# Shaping a minibinder for an anti-sigma factor

The starting design is a 72-residue minibinder that lays its third strand alongside a strand of its target, an anti-sigma factor from *Microvirga aerophila* (possibly a single domain of it). All structures here, and all verdicts on binding, are computed rather than measured.

Target sequence: MLGFLLGWSVRNFDIPPLGASAQVRALKHDATSAHRLLAAGGLASAFLTAEEAQLQRWVQRRVGGSFKIPDLSEFGMRFMGGQILPYKQDNAVALLLYRDDKGGRVTVYLRAGEHGQTRLHSARLDDTLVFYWLDSRCGYVVAAAPDLERLSNIAKAVYDYFERPSDDGARL

Starting binder: MKEMLEKEGFELKELRVVNKKNLILFIKVKDLKTKKIYEFGQNFDGNPSPDEIIKDFEEFLKEELEEIKERQ

Here is the predicted structure of the unmutated complex.
Amino acid sequence: MLGFLLGWSVRNFDIPPLGASAQVRALKHDATSAHRLLAAGGLASAFLTAEEAQLQRWVQRRVGGSFKIPDLSEFGMRFMGGQILPYKQDNAVALLLYRDDKGGRVTVYLRAGEHGQTRLHSARLDDTLVFYWLDSRCGYVVAAAPDLERLSNIAKAVYDYFERPSDDGARL
Amino acid sequence: MKEMLEKEGFELKELRVVNKKNLILFIKVKDLKTKKIYEFGQNFDGNPSPDEIIKDFEEFLKEELEEIKERQ
Repeated sequence: MLGFLLGWSVRNFDIPPLGASAQVRALKHDATSAHRLLAAGGLASAFLTAEEAQLQRWVQRRVGGSFKIPDLSEFGMRFMGGQILPYKQDNAVALLLYRDDKGGRVTVYLRAGEHGQTRLHSARLDDTLVFYWLDSRCGYVVAAAPDLERLSNIAKAVYDYFERPSDDGARL
Repeated sequence: MKEMLEKEGFELKELRVVNKKNLILFIKVKDLKTKKIYEFGQNFDGNPSPDEIIKDFEEFLKEELEEIKERQ
């Protein structure tokens, strides 16, 4: 009797971990700040000097699993560069910048050490629209100027890239 | 949903369904106290029922509205 009630309660109680909303809040704001710095151009772009293969290897060692620079060419977006920055003691942030022919900029922000499982969400923070989610490995944000339909398509492609089942970390 | 927003001090300004490959509900609300506009969205993969979509979106929205109030 008691074991049944306890087991029933545990199965029906799927509550996110304490602090999940604070993690998401920080993720959104930190990624938006990074986007604004990178979108301003000038000195910010000078930090995006990592080679593509080095980015992929470095992130794979830090976050585990397979990581490749998402190919956004179907949206007219060209990868411009990226960087890895330390985040807290044991984790990292990967920053990726894309640009189209009209000077539009999209940033992809990955933060290792985040834990969660969310749907693909969006929010507007002033002049920046972000699409974001958490999985068991990272927090992810795709940020750009507020063009909902265009960014939703780009963000969905990035989301599908990271959330799709893949071969044992094989290159894509 | 309109009634929940009004009870929380917000006015519904826009609700859009963006359905290119997956369903995205996107909402624009006005905080009646500060007059600021806020925009949020949630994507729904698979084929959840209409009731599941509404429930999940309202829970998400309540959390976002509470965060806005706490920052004020």

Binder residues E39, G41 and N43 form backbone hydrogen bonds with target R124, S122 and L120, respectively. On one side of this pairing, binder V18 and F26 rest against L148 of a target helix, and binder N22 meets target K156. On the other, the binder's second helix sets F60 against target H121, while its D56, E64 and E67 form salt bridges with target R119, K28 and R25.

Each mutant is compared with the baseline, the best design so far. Substitutions are always in the binder.

## The paired strand and its flanks

Binder N43 pairs its backbone with target L120 and also lies against that residue. What does N43L do?

It is expected to help, and it joins the baseline. The leucine keeps these contacts and reaches target K156, while binder I24 now meets target S152. A nonpolar side chain probably suits the target's leucine and the hydrocarbon stem of its lysine better than an amide does.

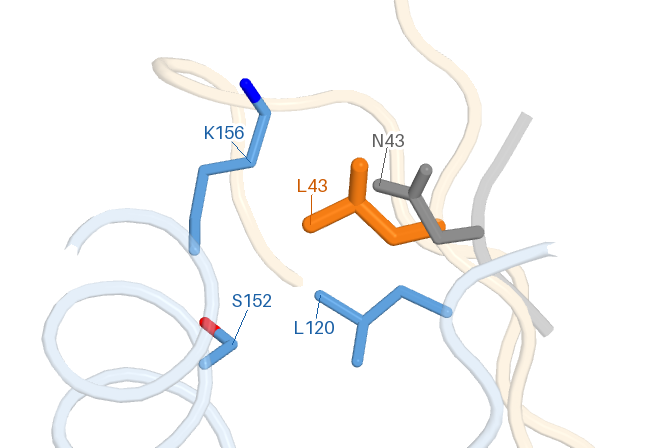
N43L beside target L120, S152 and K156, with the old side chain in gray, the new one in orange and target residues in blue. In every panel, a dashed line is a polar contact in that particular model; only those that persist from model to model count as bonds in the text.

Binder I24, on the second strand, now touches target S152. What happens when I24A shortens it?

Predicted binding is about the same, so isoleucine stays. Alanine loses the contact, but binder F26 and L43 both meet target F131, which may compensate.

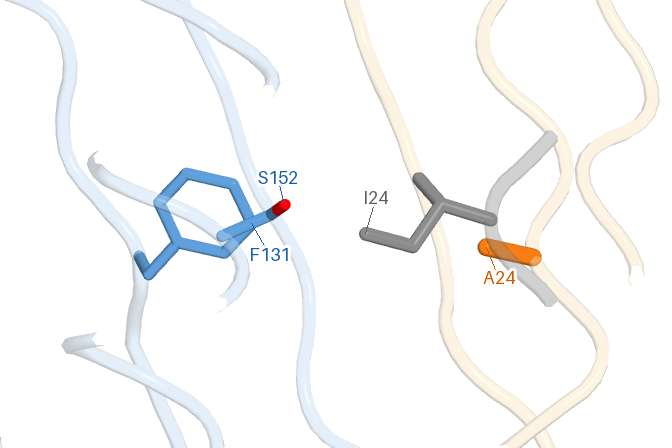
I24A with target F131 and S152.

Binder F60 leans on target H121 from the second helix. How does F60L fare?

It is computed to be neutral and is not kept. Leucine touches the same histidine, suggesting that this contact does not require an aromatic ring.

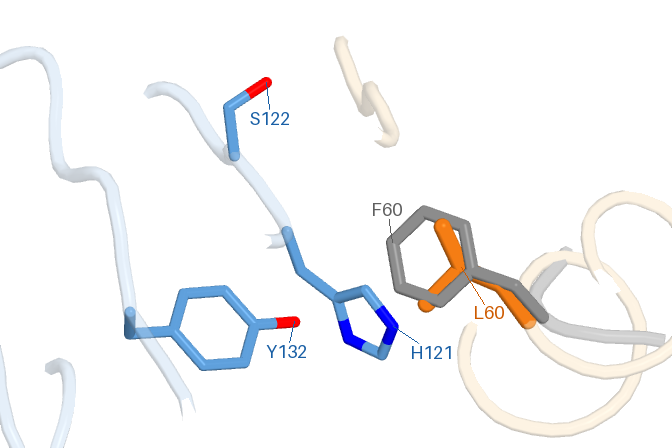
F60L near target H121, S122 and Y132.

What if I24W enlarges the binder side chain that rests on target S152?

This mutant is a better predicted binder and becomes the baseline. Tryptophan spans target L120, F131 and S152; binder F26 also gains target F131, and binder L43 gains target Y159. The broad ring probably covers a nonpolar patch that neither isoleucine nor alanine can fill.

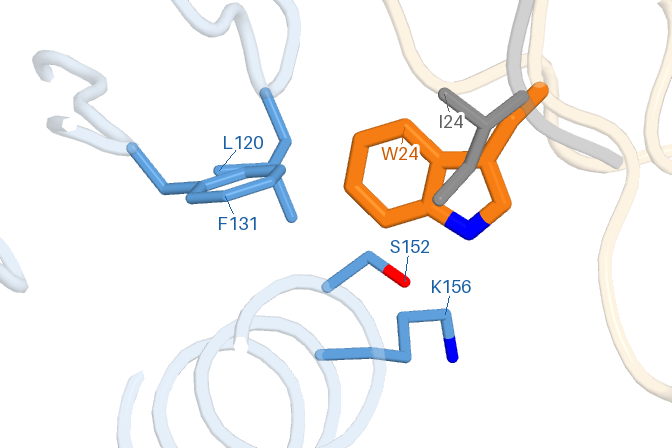
I24W with target L120, F131, S152 and K156.

## The edges of the interface

In this baseline, neither binder V18 on the first strand nor I53 on the second helix keeps a lasting contact with the target. What comes of V18D+I53M?

The pair is predicted to improve binding, and both substitutions are carried forward. Neither new residue holds a target contact, so the contacts do not explain the gain, and neither substitution can be credited alone.

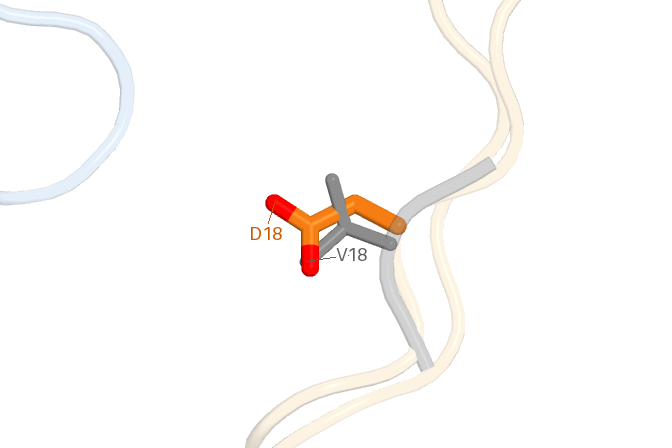
V18D, with no target residue near enough to be drawn.

Binder R16 only grazes target L148, while N22, in a binder loop, lies against target K156. How does R16L+N22H compare?

Predicted binding hardly moves, and the baseline stands. Leucine remains at the fringe of target L148 and histidine takes over the lysine contact, so the target probably meets much the same surface.

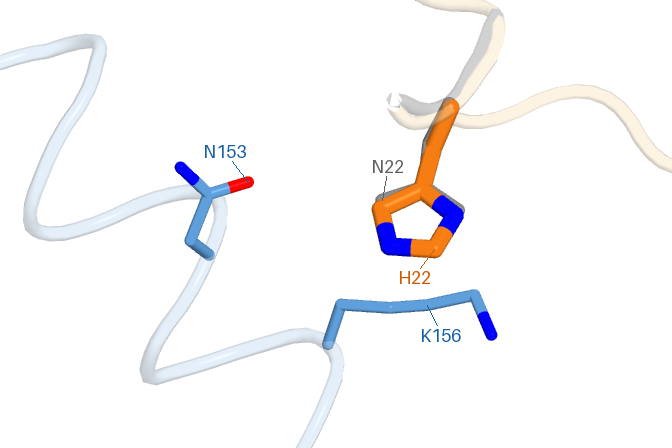
N22H beside target N153 and K156.

## Along the target's strand and helix

Binder E39 meets target R124 through backbone pairing, packing and a salt bridge, and binder F60 sits on target H121. What is the effect of E39N+F60N?

It is computed to be strongly unfavorable. N39 keeps the pairing and packing but loses the salt bridge. N60 stays against target H121 and hydrogen-bonds to it and to target Y132, while binder E63 gains a hydrogen bond to target S21. The lost charge is a plausible cause, though this mutant cannot separate the substitutions.

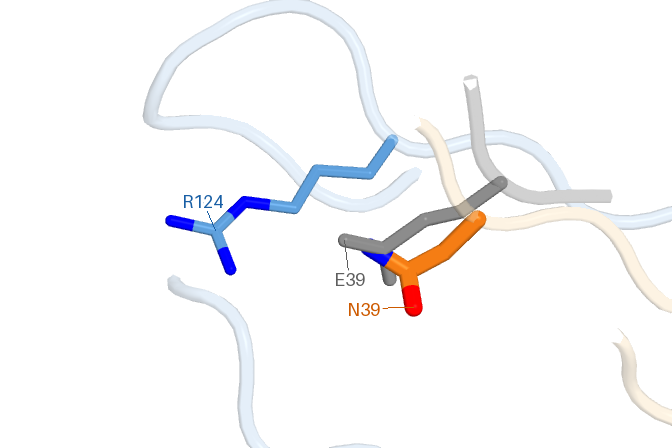
E39N opposite target R124.

Binder F26, on the second strand, presses against target L148. Where does F26K lead?

The mutant is a far poorer predicted binder. Lysine finds no stable partner on the target, and the baseline's salt bridge between binder K20 and target E149 also disappears. A flexible, charged side chain is probably a poor replacement for a nonpolar ring against leucine.

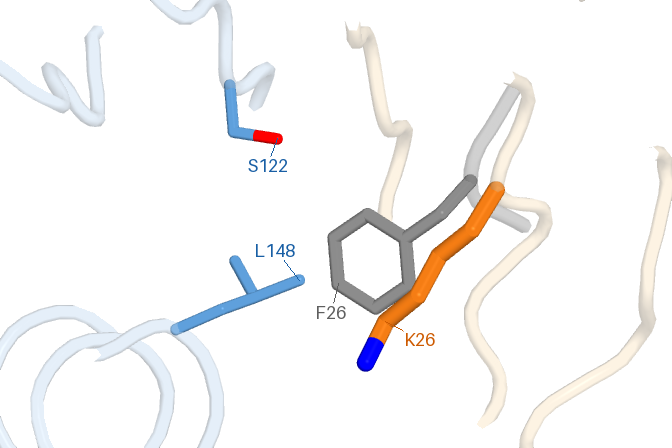
F26K with target S122 and L148.

Binder N22 touches target K156. What does N22H do on its own?

It is expected to make little difference and is not adopted. Histidine lies against the same lysine, and binder E67 picks up target S21. This loop contact seems to accept either side chain.

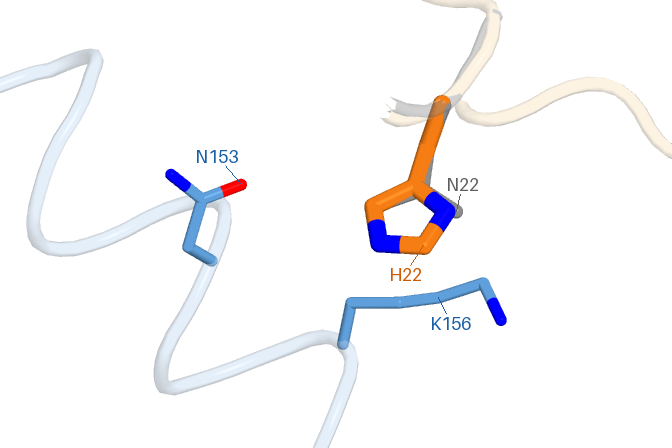
N22H near target N153 and K156.

Binder E39 forms its salt bridge with target R124, while binder F44, in a loop, just brushes target R119. What follows from E39H+F44Y?

Together they are expected to hurt. Histidine retains the backbone pairing and packing, without the salt bridge. Tyrosine settles against target R119 as binder D56 stops packing there, and binder E67 meets target S21. The missing negative charge is again a suspect, but the tyrosine may contribute.

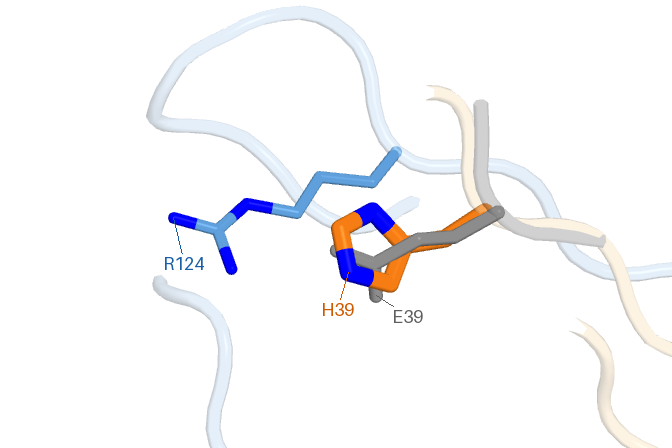
E39H opposite target R124.

## The binder's second helix

Binder F60 offers target H121 a nonpolar ring. What happens when F60Q puts an amide there?

Computed binding is essentially unchanged, and phenylalanine stays. Glutamine keeps the packing and hydrogen-bonds to target H121 and Y132. Binder F44 settles on target R119, while binder K20 loses its salt bridge to target E149. The new hydrogen bonds may only repay the cost of taking polar groups out of water. Tolerance of an amide here also points toward position 39 as the trouble in E39N+F60N, although glutamine and asparagine differ in reach.

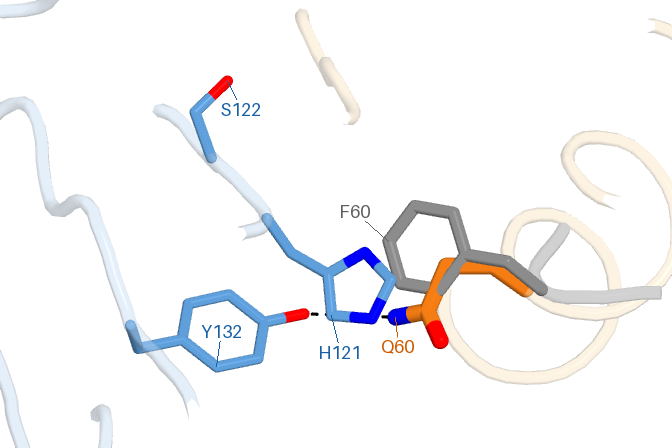
F60Q with target H121, S122 and Y132.

Farther along, binder E66 skims target L18, and binder R71 lies against target R25 despite their shared positive charge. How does E66Y+R71W turn out?

It is predicted to leave binding much as it is, and neither substitution is kept. Tyrosine holds no target contact, tryptophan rests on target R25, and binder E67 meets target S21. Removing the like-charge pairing brings no net gain, perhaps because water already screens it.

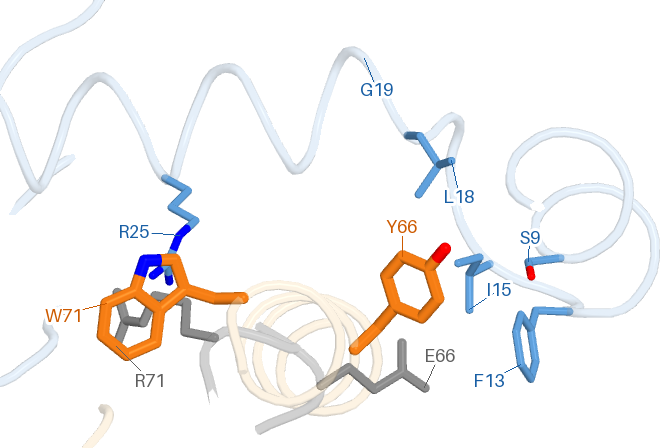
E66Y+R71W with nearby target residues, including L18 and R25.

## Acidic side chains on strand and helix

Binder E39 pairs with target R124 by both backbone and charge. What does E39K do?

It is predicted to impair binding. The backbone pairing survives, but the packing and salt bridge go, and a positive charge now sits near the arginine. This single substitution supports the inference that the glutamate side chain matters.

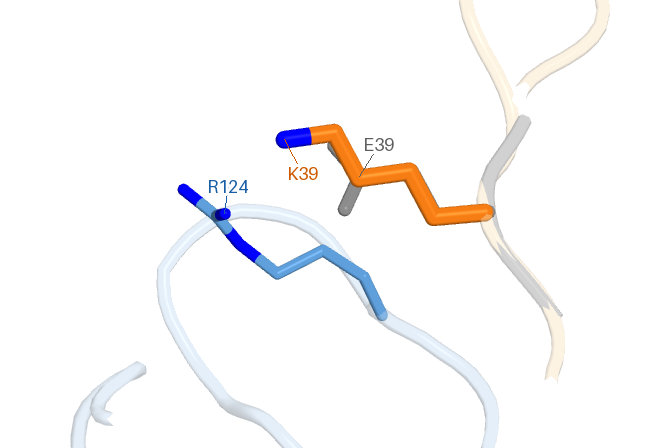
E39K opposite target R124.

Binder E70, near the end of the second helix, has no regular partner on the target. What about E70D?

The computed effect is negligible, and the baseline is retained. Aspartate likewise makes no lasting contact and carries the same charge, which probably explains the result.

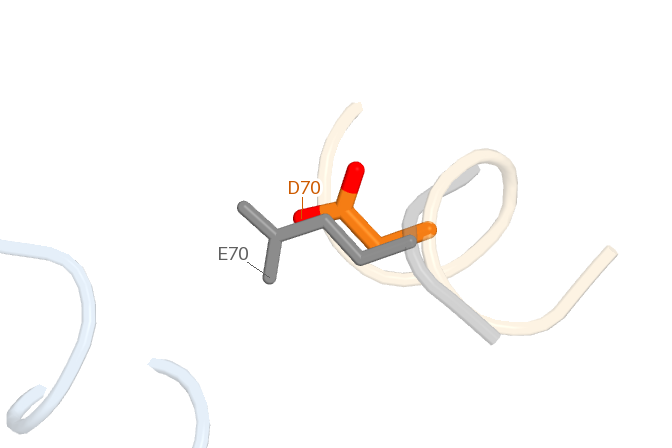
E70D, with no target residue close enough to show.

## Around target L148 and S122

Binder F26 rests its ring on target L148. How does a different ring perform in F26H?

The substitution is computed to be unfavorable. Histidine still touches the leucine, but it is smaller and more polar. Taken with F26K, this suggests that the site rewards nonpolar surface, and that contact alone is not enough.

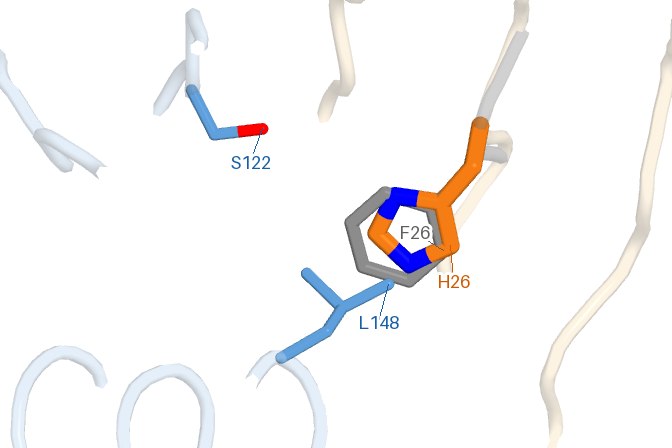
F26H beside target S122 and L148.

Binder G41, in the middle of the paired strand, hydrogen-bonds to target S122 through its backbone. What happens when G41L gives it a side chain?

It is expected to hurt badly. Leucine keeps the bonds to target S122 and reaches target F131 and L148, but the whole binder shifts. Binder E39 loses its backbone pairing and packing with target R124, and binder K20 loses target E149. Binder F44 and D45 gain contacts with target R119 and Y159, respectively. There is probably no room for leucine unless the end of the strand pulls away.

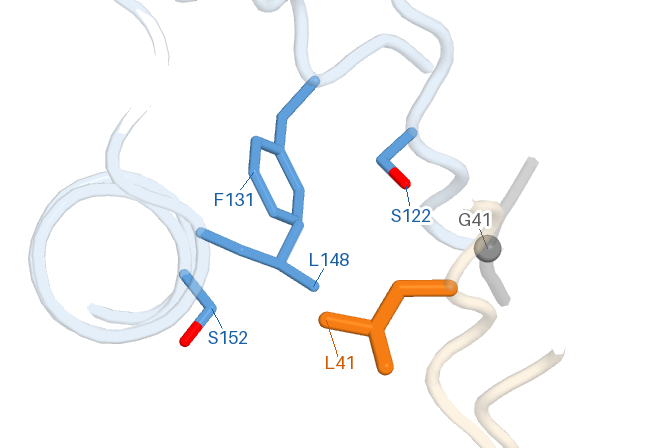
G41L among target S122, F131, L148 and S152.

## The interface as a whole

The best design is N43L+I24W+V18D+I53M. It is a far better predicted binder than the starting design, and its interface is modelled with confidence.

Final binder: MKEMLEKEGFELKELRVDNKKNLWLFIKVKDLKTKKIYEFGQLFDGNPSPDEMIKDFEEFLKEELEEIKERQ

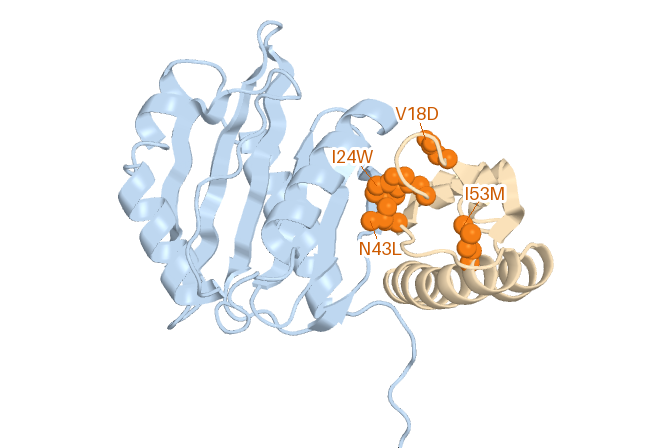
The final complex, with the target in pale blue, the binder in pale orange and side chains that differ from the start as orange spheres.

The predictions favor a binder strand whose positions 39, 41 and 43 pair with target R124, S122 and L120. Along it they favor glutamate at 39 for the salt bridge, glycine at 41 where space appears tight, and leucine at 43. On the neighboring binder strand they favor large nonpolar rings: tryptophan at 24 over target L120, F131 and S152, and phenylalanine at 26 against target L148. Binder D18 and M53 are favored as a pair, for reasons the contacts do not reveal.

Binder position 60 accepts phenylalanine, leucine or glutamine, and position 22 accepts asparagine or histidine. Salt bridges surround the core, joining binder D45 and D56 to target R119, binder E64 and E67 to target K28 and R25, and binder K20 to target E149, though no substitution tests them directly. The predictions argue against giving up the negative charge at binder position 39, placing a polar or charged residue at 26, or adding bulk at 41, where new contacts come at the expense of the strand pairing.